# An antibody Fv against a STAS domain protein

The starting design is an antibody Fv modelled on a largely helical face of a STAS domain-containing protein from Planctomycetota.

Target: MPADYPPEIVKEGQVTVVALGPEYENLDEPRLDALTEVLLQVAETASPPVVVLDLSHTLFFGSAFIEVIFRMWNRLNHRDGGRFCICGLSEYCTEVLQVTHLDKLWETYANRDEAIKALNS

Starting design: VH: QVQLVESGGGVVQPGRSLRLSCAASGFTFSSYNMHWVRQAPGKGLEWVAVMYLKKDSADYVDSVKGRFTISRDNSKNTLYLQMNRLRAEDTAVYYCARESWYEEDDNEIYDGFGLDVWGQGTTVTVSS VL: DIQMTQSPSSLSASVGDRVTITCRASQGIGSFFGWYQQKPGKAPKRLIYAASKLTSGVPSRFSGSGSGTEFTLTISSVQPEDFVTYYCLQAFSLPWTFGGGTKVEIK

Here is the predicted structure of the unmutated complex.
């Protein structure tokens, strides 16, 4: 099923930014299936495969969304020149990445502009 | 022929130090997170530490923090565990293990997570 | 820390029996979970990753199920080489934690 609230997808230079809107303040199971299809499609098709996931409107997520992020990253990692980062994490979501130690696998930035600058270099 | 081979185990007195090595071959060592897992005699498995791709990043189980240091030398394809101020409870077989992020089966990429390659282990005995 | 409660700690079975081993996590871990087999004197070997996926080369008599907090390893028809020890592992948050182990013994 298509996502009821599709993410904003914009290209800035070589970087594709995928931004979740305020409808995804709490990422829970009923909304994840449709969103997952969109996010994985971006990870599989972005050209170049350089993607920022912008979570600036998301306050909470759990293990289910962490699996989605992991699947995006794996797809990008398997493409030549693939790069991935996250921006706009809330304090809670930052702690979630820290306790899972995924903050050691994924670069994170305070906002979209910083992420784009890092990936365009 | 992905392979991990540990060395450096031995018998030492409490308070002493040992350095374990894990030589990797058959894969791109610098592309993987690497772990140490230990098993006390007759007991279960205990995760000890991880060394991330970033060579300054590591995490430890609480019981070894401040005493053990995990490190890697990508030019030598070698993982290390420096064990200081050893205690009797550190007595164990120490395994190094490779973290995997995916599996391929048929035409699909499956998101795998865990320790897919293990060494044979090296034994550390701490006794007075 | 996430506690992994593995049961039973040991069980007896005859060749051909169906064997079931369970692990329960103290909090939700999604599918960041695997099953490992350890023969005496050897390193562990991964059997199941992502809760339910067979590692390449593992016989199809092994299967895993579950997500979240409850996970099951099933051996549909136990063979002589399967009478060894099994561990579960959560790989969701550090420290990664193993279950206490299940020794499968021949009856």
């Amino acid at each position: 099923m298509p996502a009821d609230y599709p993410p904003e997808i914009v290209k800035e230079g070589q970087v594709t930014v995928v931004a979740l809107g305020p409808e995804y303040e709490n990422l829970d199971e009923p909304r994840l299936d449709a969103l997952t299809e969109v996010l994985l499609q971006v990870a599989e098709t972005a050209s170049p495969p350089v993607v920022v996931l912008d979570l600036s409107h998301t306050l909470f997520f759990g293990s289910a969304f962490i699996e989605v992020i992991f699947r995006m990253w794996n797809r990008l990692n398997h493409r030549d020149g693939g790069r991935f980062c996250i921006c706009g994490l809330s304090e809670y979501c930052t702690e979630v990445l820290q306790v899972t130690h995924l903050d050691k696998l994924w670069e994170t930035y305070a906002n979209r502009d910083e992420a784009i600058k890092a990936l365009n270099s | 022929q992905v392979q991990l081979v540990e060395s450096g185990g031995g018998v030492v007195q409490p308070g002493r130090s040992l350095r374990l090595s894990c030589a990797a071959s058959g894969f791109t060592f610098s592309s993987y997170n690497m772990h140490w897992v230990r098993q006390a005699p007759g007991k279960g498995l205990e995760w000890v530490a991880v060394m991330y791709l970033k060579k300054d990043s590591a995490d430890y189980v609480d019981s070894v923090k401040g005493r053990f240091t995990i490190s890697r030398d990508n030019s030598k394809n070698t993982l290390y565990l420096q064990m200081n101020r050893l205690r009797a409870e550190d007595t164990a077989v120490y395994y190094c293990a490779r973290e995997s992020w995916y599996e391929e089966d048929d035409n699909e990429i499956y998101d795998g997570f865990g320790l897919d390659v293990w060494g044979q282990g090296t034994t550390v005995t701490v006794s007075s | 820390d996430i506690q992994m409660t593995q049961s039973p700690s040991s069980l007896s079975a005859s060749v051909g029996d169906r064997v079931t081993i369970t692990c329960r996590a103290s909090q939700g871990i999604g599918s960041f979970f695997g099953w490992y087999q350890q023969k005496p004197g050897k390193a562990p070997k991964r059997l199941i990753y992502a809760a339910s996926k067979l590692t390449s080369g593992v016989p199809s008599r092994f299967s895993g199920s579950g997500s979240g907090t409850e996970f099951t390893l099933t051996i549909s028809s136990v063979q002589p080489e399967d009478f060894v020890t099994y561990y579960c592992l959560q790989a969701f948050s550090l420290p990664w934690t193993f279950g206490g182990g299940t020794k499968v013994e021949i009856k």

Each chain is numbered sequentially. The heavy chain's third loop, CDR-H3, lies along target Phe70 to His78, while CDR-H2 meets His101, Lys104 and Glu107. The light chain covers target Ser63 to Glu67 and reaches Thr100 and His101. All structures and binding effects here are computed, not measured, and may be mistaken.

## CDR-H3 and neighbouring loops

Problem: Heavy Trp101 rests against target Phe70 and Trp73, heavy Ile109 meets His78, heavy Asn33 grazes Leu105, and light Lys53 has no lasting contact. What follows from heavy Asn33Gly, Trp101Phe and Ile109Asp with light Lys53Asn?

Solution: Predicted affinity falls sharply, and no reliable pose emerges. Lost nonpolar surface may be responsible, but no single mutation can be blamed.

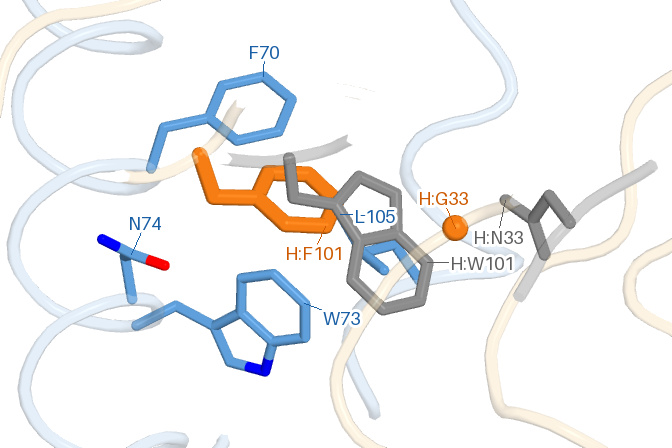
Heavy Trp101Phe and Asn33Gly near target Phe70, Trp73, Asn74 and Leu105, with old side chains gray, new ones orange and target residues blue. Throughout, dashed lines are the polar contacts of just the one model drawn; the description keeps to bonds found in a majority of the models.

## The light chain and CDR-H2

Problem: Light Gly30 only brushes target Ser63 and Glu67. What does Gly30Ala do?

Solution: The modelled interaction gets much stronger, making this the best design so far. Ala30 nestles against both residues, and the backbones of light Ala30 and Gly28 hydrogen-bond to Ser63. Heavy Trp101 also reaches target Leu105. The methyl group probably fills a small gap and steadies the loop.

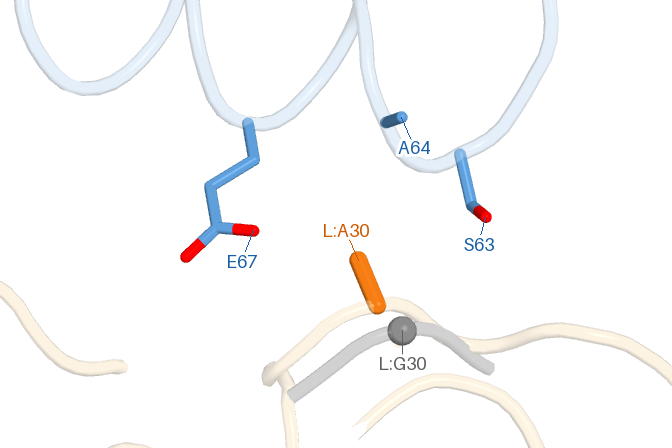
Light Gly30Ala beside target Ser63, Ala64 and Glu67.

Problem: Besides Gly28's bond to target Ser63, this light loop sets Phe32 against Ile66, Glu67 and Phe70. How do light Gly28Asn and Phe32Asn fare?

Solution: Predicted affinity falls steeply, with no dependable pose. A small amide likely covers this mostly nonpolar patch poorly, though losing glycine's flexibility could also matter.

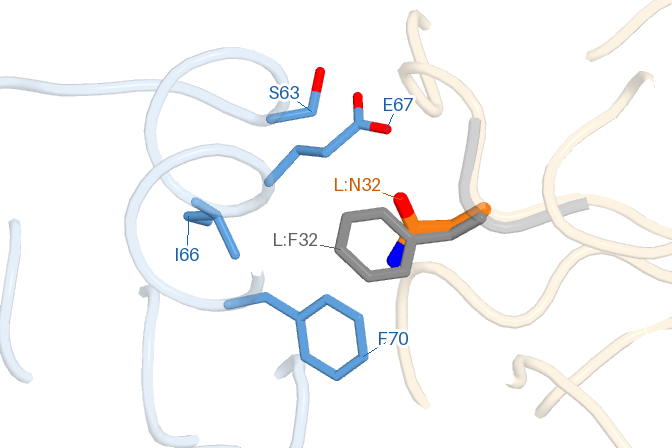
Light Phe32Asn with target Ser63, Ile66, Glu67 and Phe70.

Problem: Heavy Tyr52 leans on target His101 and Lys104, and light Ala30 on Ser63 and Glu67. What about heavy Tyr52Glu with light Ala30Ile?

Solution: The modelled interaction gets far weaker, and its geometry is uncertain. Isoleucine may overfill a space that suits alanine, or the tyrosine ring may be missed.

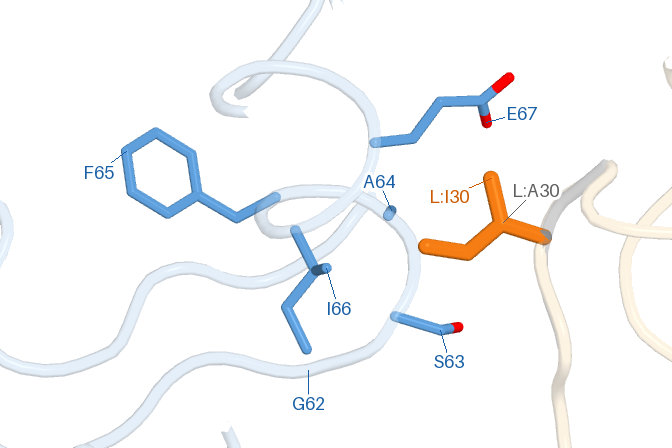
Light Ala30Ile near target Ser63, Ala64 and Glu67.

Problem: Light Phe32 and Phe92 share target Ile66, and Phe92 also touches Ser63 and Thr100. What happens with light Phe32Lys and Phe92Ser?

Solution: A large fall in predicted affinity leaves no trustworthy pose. Replacing both rings with polar side chains plausibly strips Ile66 of its hydrophobic cover.

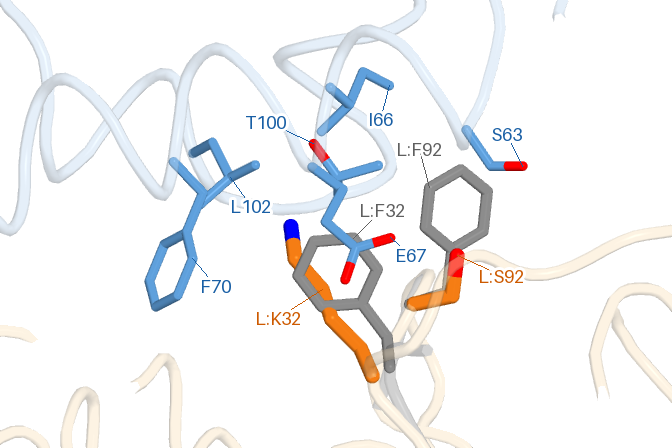
Light Phe32Lys and Phe92Ser around target Ile66, Phe70 and Thr100.

## CDR-H3 against the helix

Problem: Heavy Trp101 contacts target Phe70, Trp73 and Leu105, and its backbone bonds to Asn74. What does Trp101Phe do alone?

Solution: The modelled interaction gets much weaker. Phenylalanine keeps all those partners, so the contacts do not explain the loss. Perhaps the larger indole fills the site more completely.

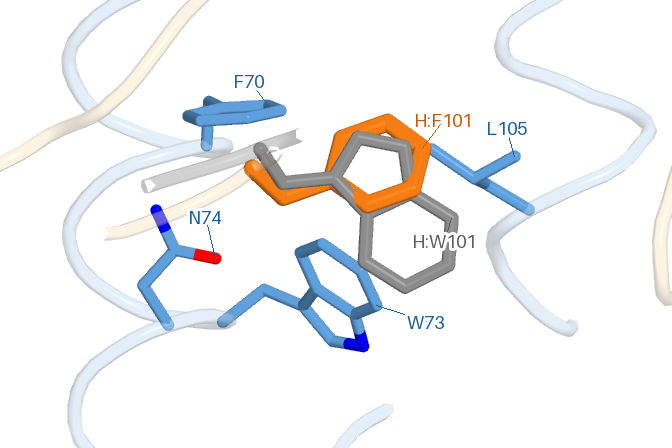
Heavy Trp101Phe among target Phe70, Trp73, Asn74 and Leu105.

Problem: Heavy Asp111 forms salt bridges with target Arg71 and Arg75, hydrogen-bonds to Asn74 and touches Phe70. What is the effect of Asp111Val?

Solution: Predicted affinity falls heavily, and no convincing pose remains. Valine offers neither charge nor side-chain hydrogen bonds, which this polar cluster appears to need.

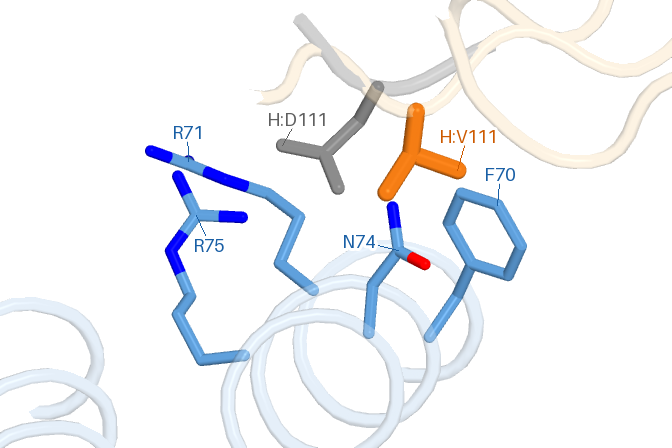
Heavy Asp111Val facing target Phe70, Arg71, Asn74 and Arg75.

## CDR-L3

Problem: Light Phe92 covers target Ser63, Ile66 and Thr100, while light Leu94 meets His101 and bonds backbone to backbone with Val99. How do Phe92Ser and Leu94Phe compare?

Solution: The modelled interaction gets far weaker, without a settled pose. Both mutants containing Ser92 fare badly, suggesting a need for nonpolar bulk, though neither isolates it.

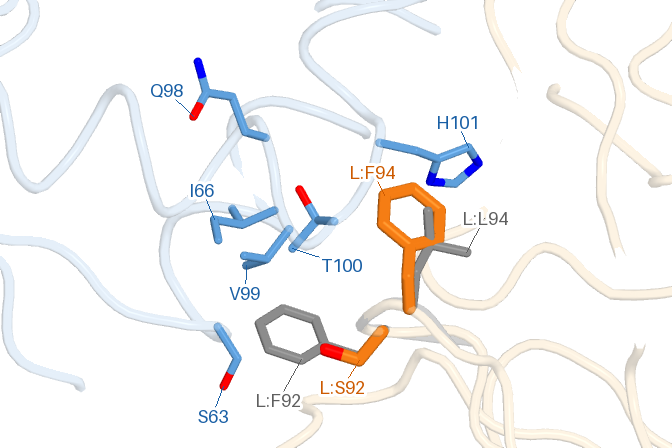
Light Phe92Ser and Leu94Phe near target Ile66, Val99, Thr100 and His101.

## Around target Phe70 and Leu105

Problem: Heavy Phe113 touches target Phe70, His101 and Leu105, whereas heavy Leu53 has no regular partner. What comes of Leu53Tyr with Phe113Ile?

Solution: Predicted affinity rises, and this becomes the best design so far. Tyr53 skims target Trp73 and Leu105, Ile113 keeps only Phe70, and light Phe32 gains Leu102. The smaller Ile113 may let neighbours settle, but the credit cannot be divided.

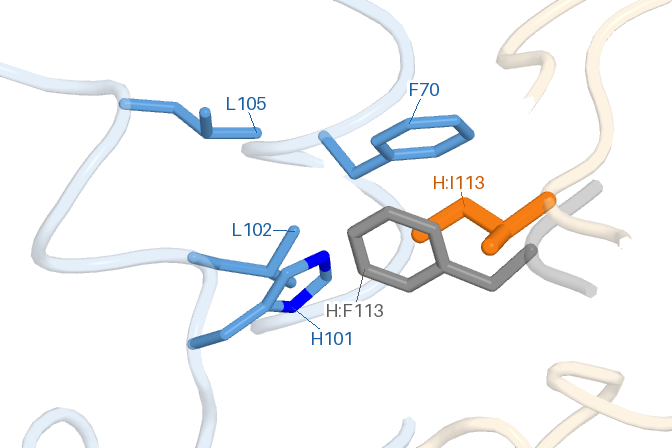
Heavy Phe113Ile with target Phe70, His101, Leu102 and Leu105.

Problem: Heavy Gly112 lightly touches target Phe70. What does Gly112Glu bring?

Solution: The modelled interaction gets weaker. Glutamate still only grazes Phe70, and although heavy Asp111 gains contact with that ring, light Ser31 loses its backbone bond to target Glu67. An unpartnered charge may nudge the loops out of place.

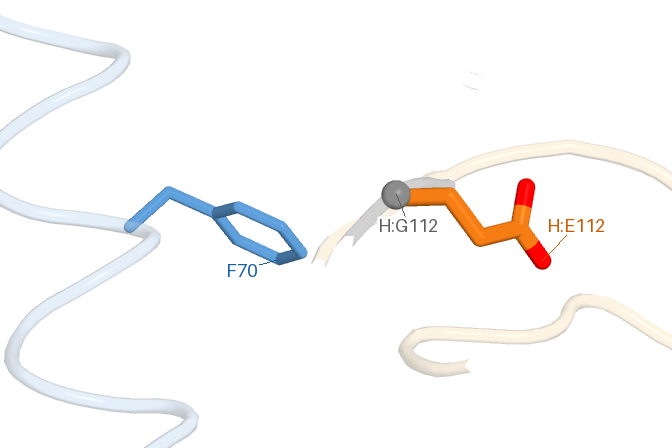
Heavy Gly112Glu beside target Phe70.

Problem: Light Ile29 brushes target Ser63, and light Phe32 now spans Ile66, Glu67, Phe70 and Leu102. Where do Ile29Leu and Phe32Leu lead?

Solution: Predicted affinity falls a long way, and the pose is unresolved. Hydrophobicity alone may not replace the flat ring, although Leu29 could also reshape the loop.

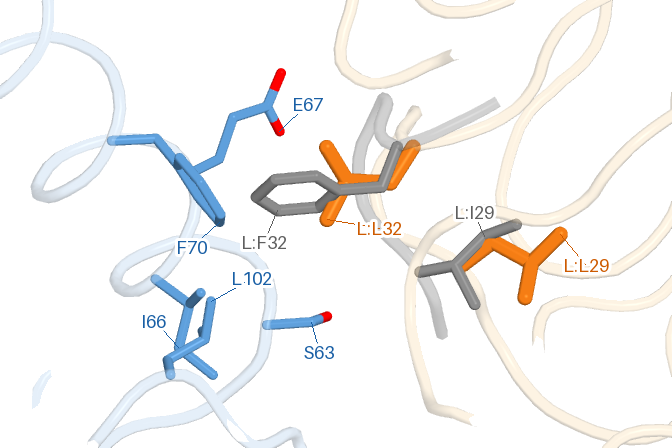
Light Phe32Leu and Ile29Leu near target Ser63, Ile66, Phe70 and Leu102.

Problem: Heavy Tyr53 sits at the fringe of target Trp73 and Leu105. What does Tyr53His change?

Solution: Predicted affinity holds about level, so Tyr53 stays. Histidine makes no lasting contact, suggesting that the tyrosine's glancing contacts add little.

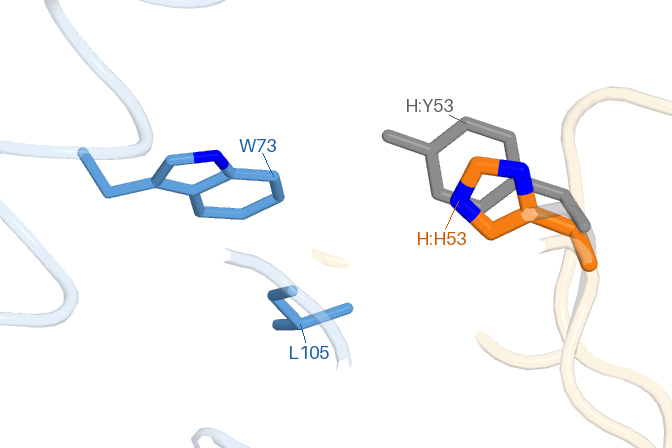
Heavy Tyr53His near target Trp73 and Leu105.

## Across both chains

Problem: Heavy Tyr53, Ser57 and Gly112 graze target Trp73, Lys104 and Phe70 respectively, and light Phe32 fills its patch. What results from heavy Tyr53Asn, Ser57Val and Gly112Ala with light Phe32Leu?

Solution: The modelled interaction gets much weaker. Val57 lies against target Lys104, Asn53 skims Asn77 and Ala112 loses touch. Leu32 gives up Ile66 and Leu102, and light Gly28's bond to Ser63 disappears amid other shifts. Losing the Phe32 ring is again a suspect, though never tested alone.

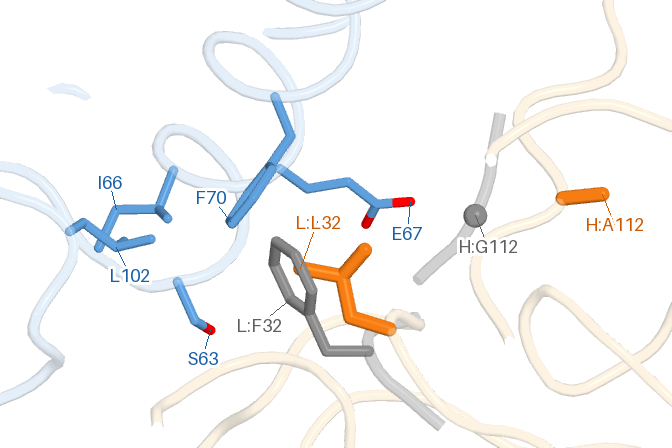
Light Phe32Leu and heavy Gly112Ala around target Ile66, Glu67, Phe70 and Leu102.

Problem: Heavy Ser57 brushes target Lys104, heavy Ser100 has no steady partner, heavy Ile109 meets His78, and light Phe92 covers Ser63, Ile66 and Thr100. What about heavy Ser57Glu, Ser100Val and Ile109Leu with light Phe92Leu?

Solution: Predicted affinity rises, and all four are kept. Glu57 settles against target Lys104, Leu109 retains His78, Leu92 retains Ile66 and Thr100, and Val100 makes no steady contact. Heavy Glu104 gains a hydrogen bond to His78. That bond and an acid near lysine may help, but no contribution is isolated.

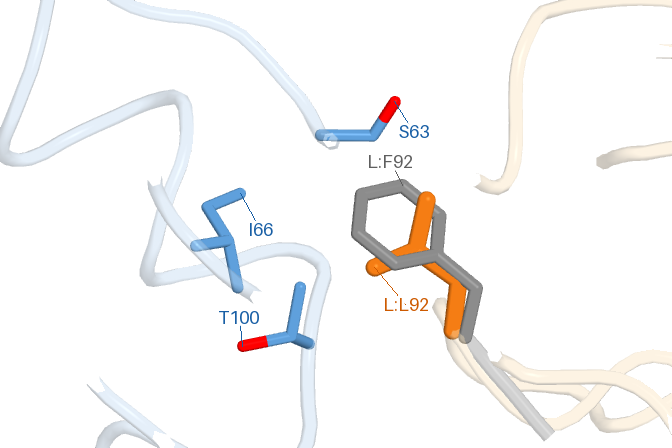
Light Phe92Leu with target Ser63, Ile66 and Thr100.

## What the target wants

That mutant is the best overall, with a confidently modelled interface and predicted affinity far above the start. It carries light Gly30Ala and Phe92Leu, plus heavy Leu53Tyr, Ser57Glu, Ser100Val, Ile109Leu and Phe113Ile.

Final design: VH: QVQLVESGGGVVQPGRSLRLSCAASGFTFSSYNMHWVRQAPGKGLEWVAVMYYKKDEADYVDSVKGRFTISRDNSKNTLYLQMNRLRAEDTAVYYCAREVWYEEDDNELYDGIGLDVWGQGTTVTVSS VL: DIQMTQSPSSLSASVGDRVTITCRASQGIASFFGWYQQKPGKAPKRLIYAASKLTSGVPSRFSGSGSGTEFTLTISSVQPEDFVTYYCLQALSLPWTFGGGTKVEIK

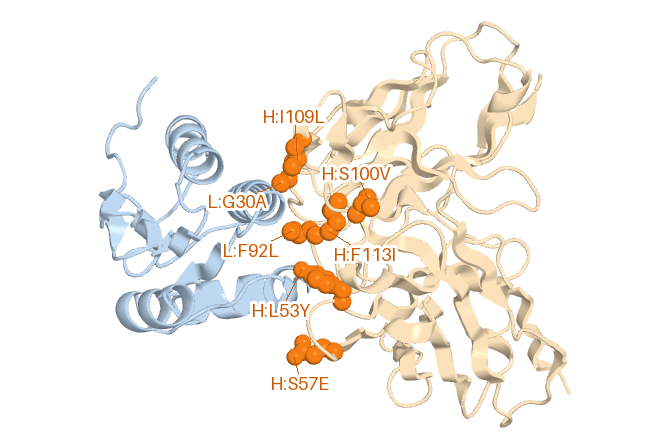
The final complex, with target pale blue, binder pale orange and side chains that differ from the start as orange spheres.

The predictions most clearly favor tryptophan at heavy 101 against target Phe70, Trp73 and Leu105, aspartate at heavy 111 facing Arg71 and Arg75, and alanine at light 30 beside Ser63 and Glu67. Combined mutants suggest keeping phenylalanine at light 32, a sizeable nonpolar side chain at light 92 over target Ile66, and heavy Tyr52 and light Leu94 against His101. Heavy 53 tolerates histidine, and heavy 109 and 113 accommodate branched hydrophobic residues.

The predictions argue against shrinking heavy Trp101, removing heavy Asp111's charge or putting glutamate at heavy 112, and more tentatively against bulk at light 30 or polar residues over target Ile66.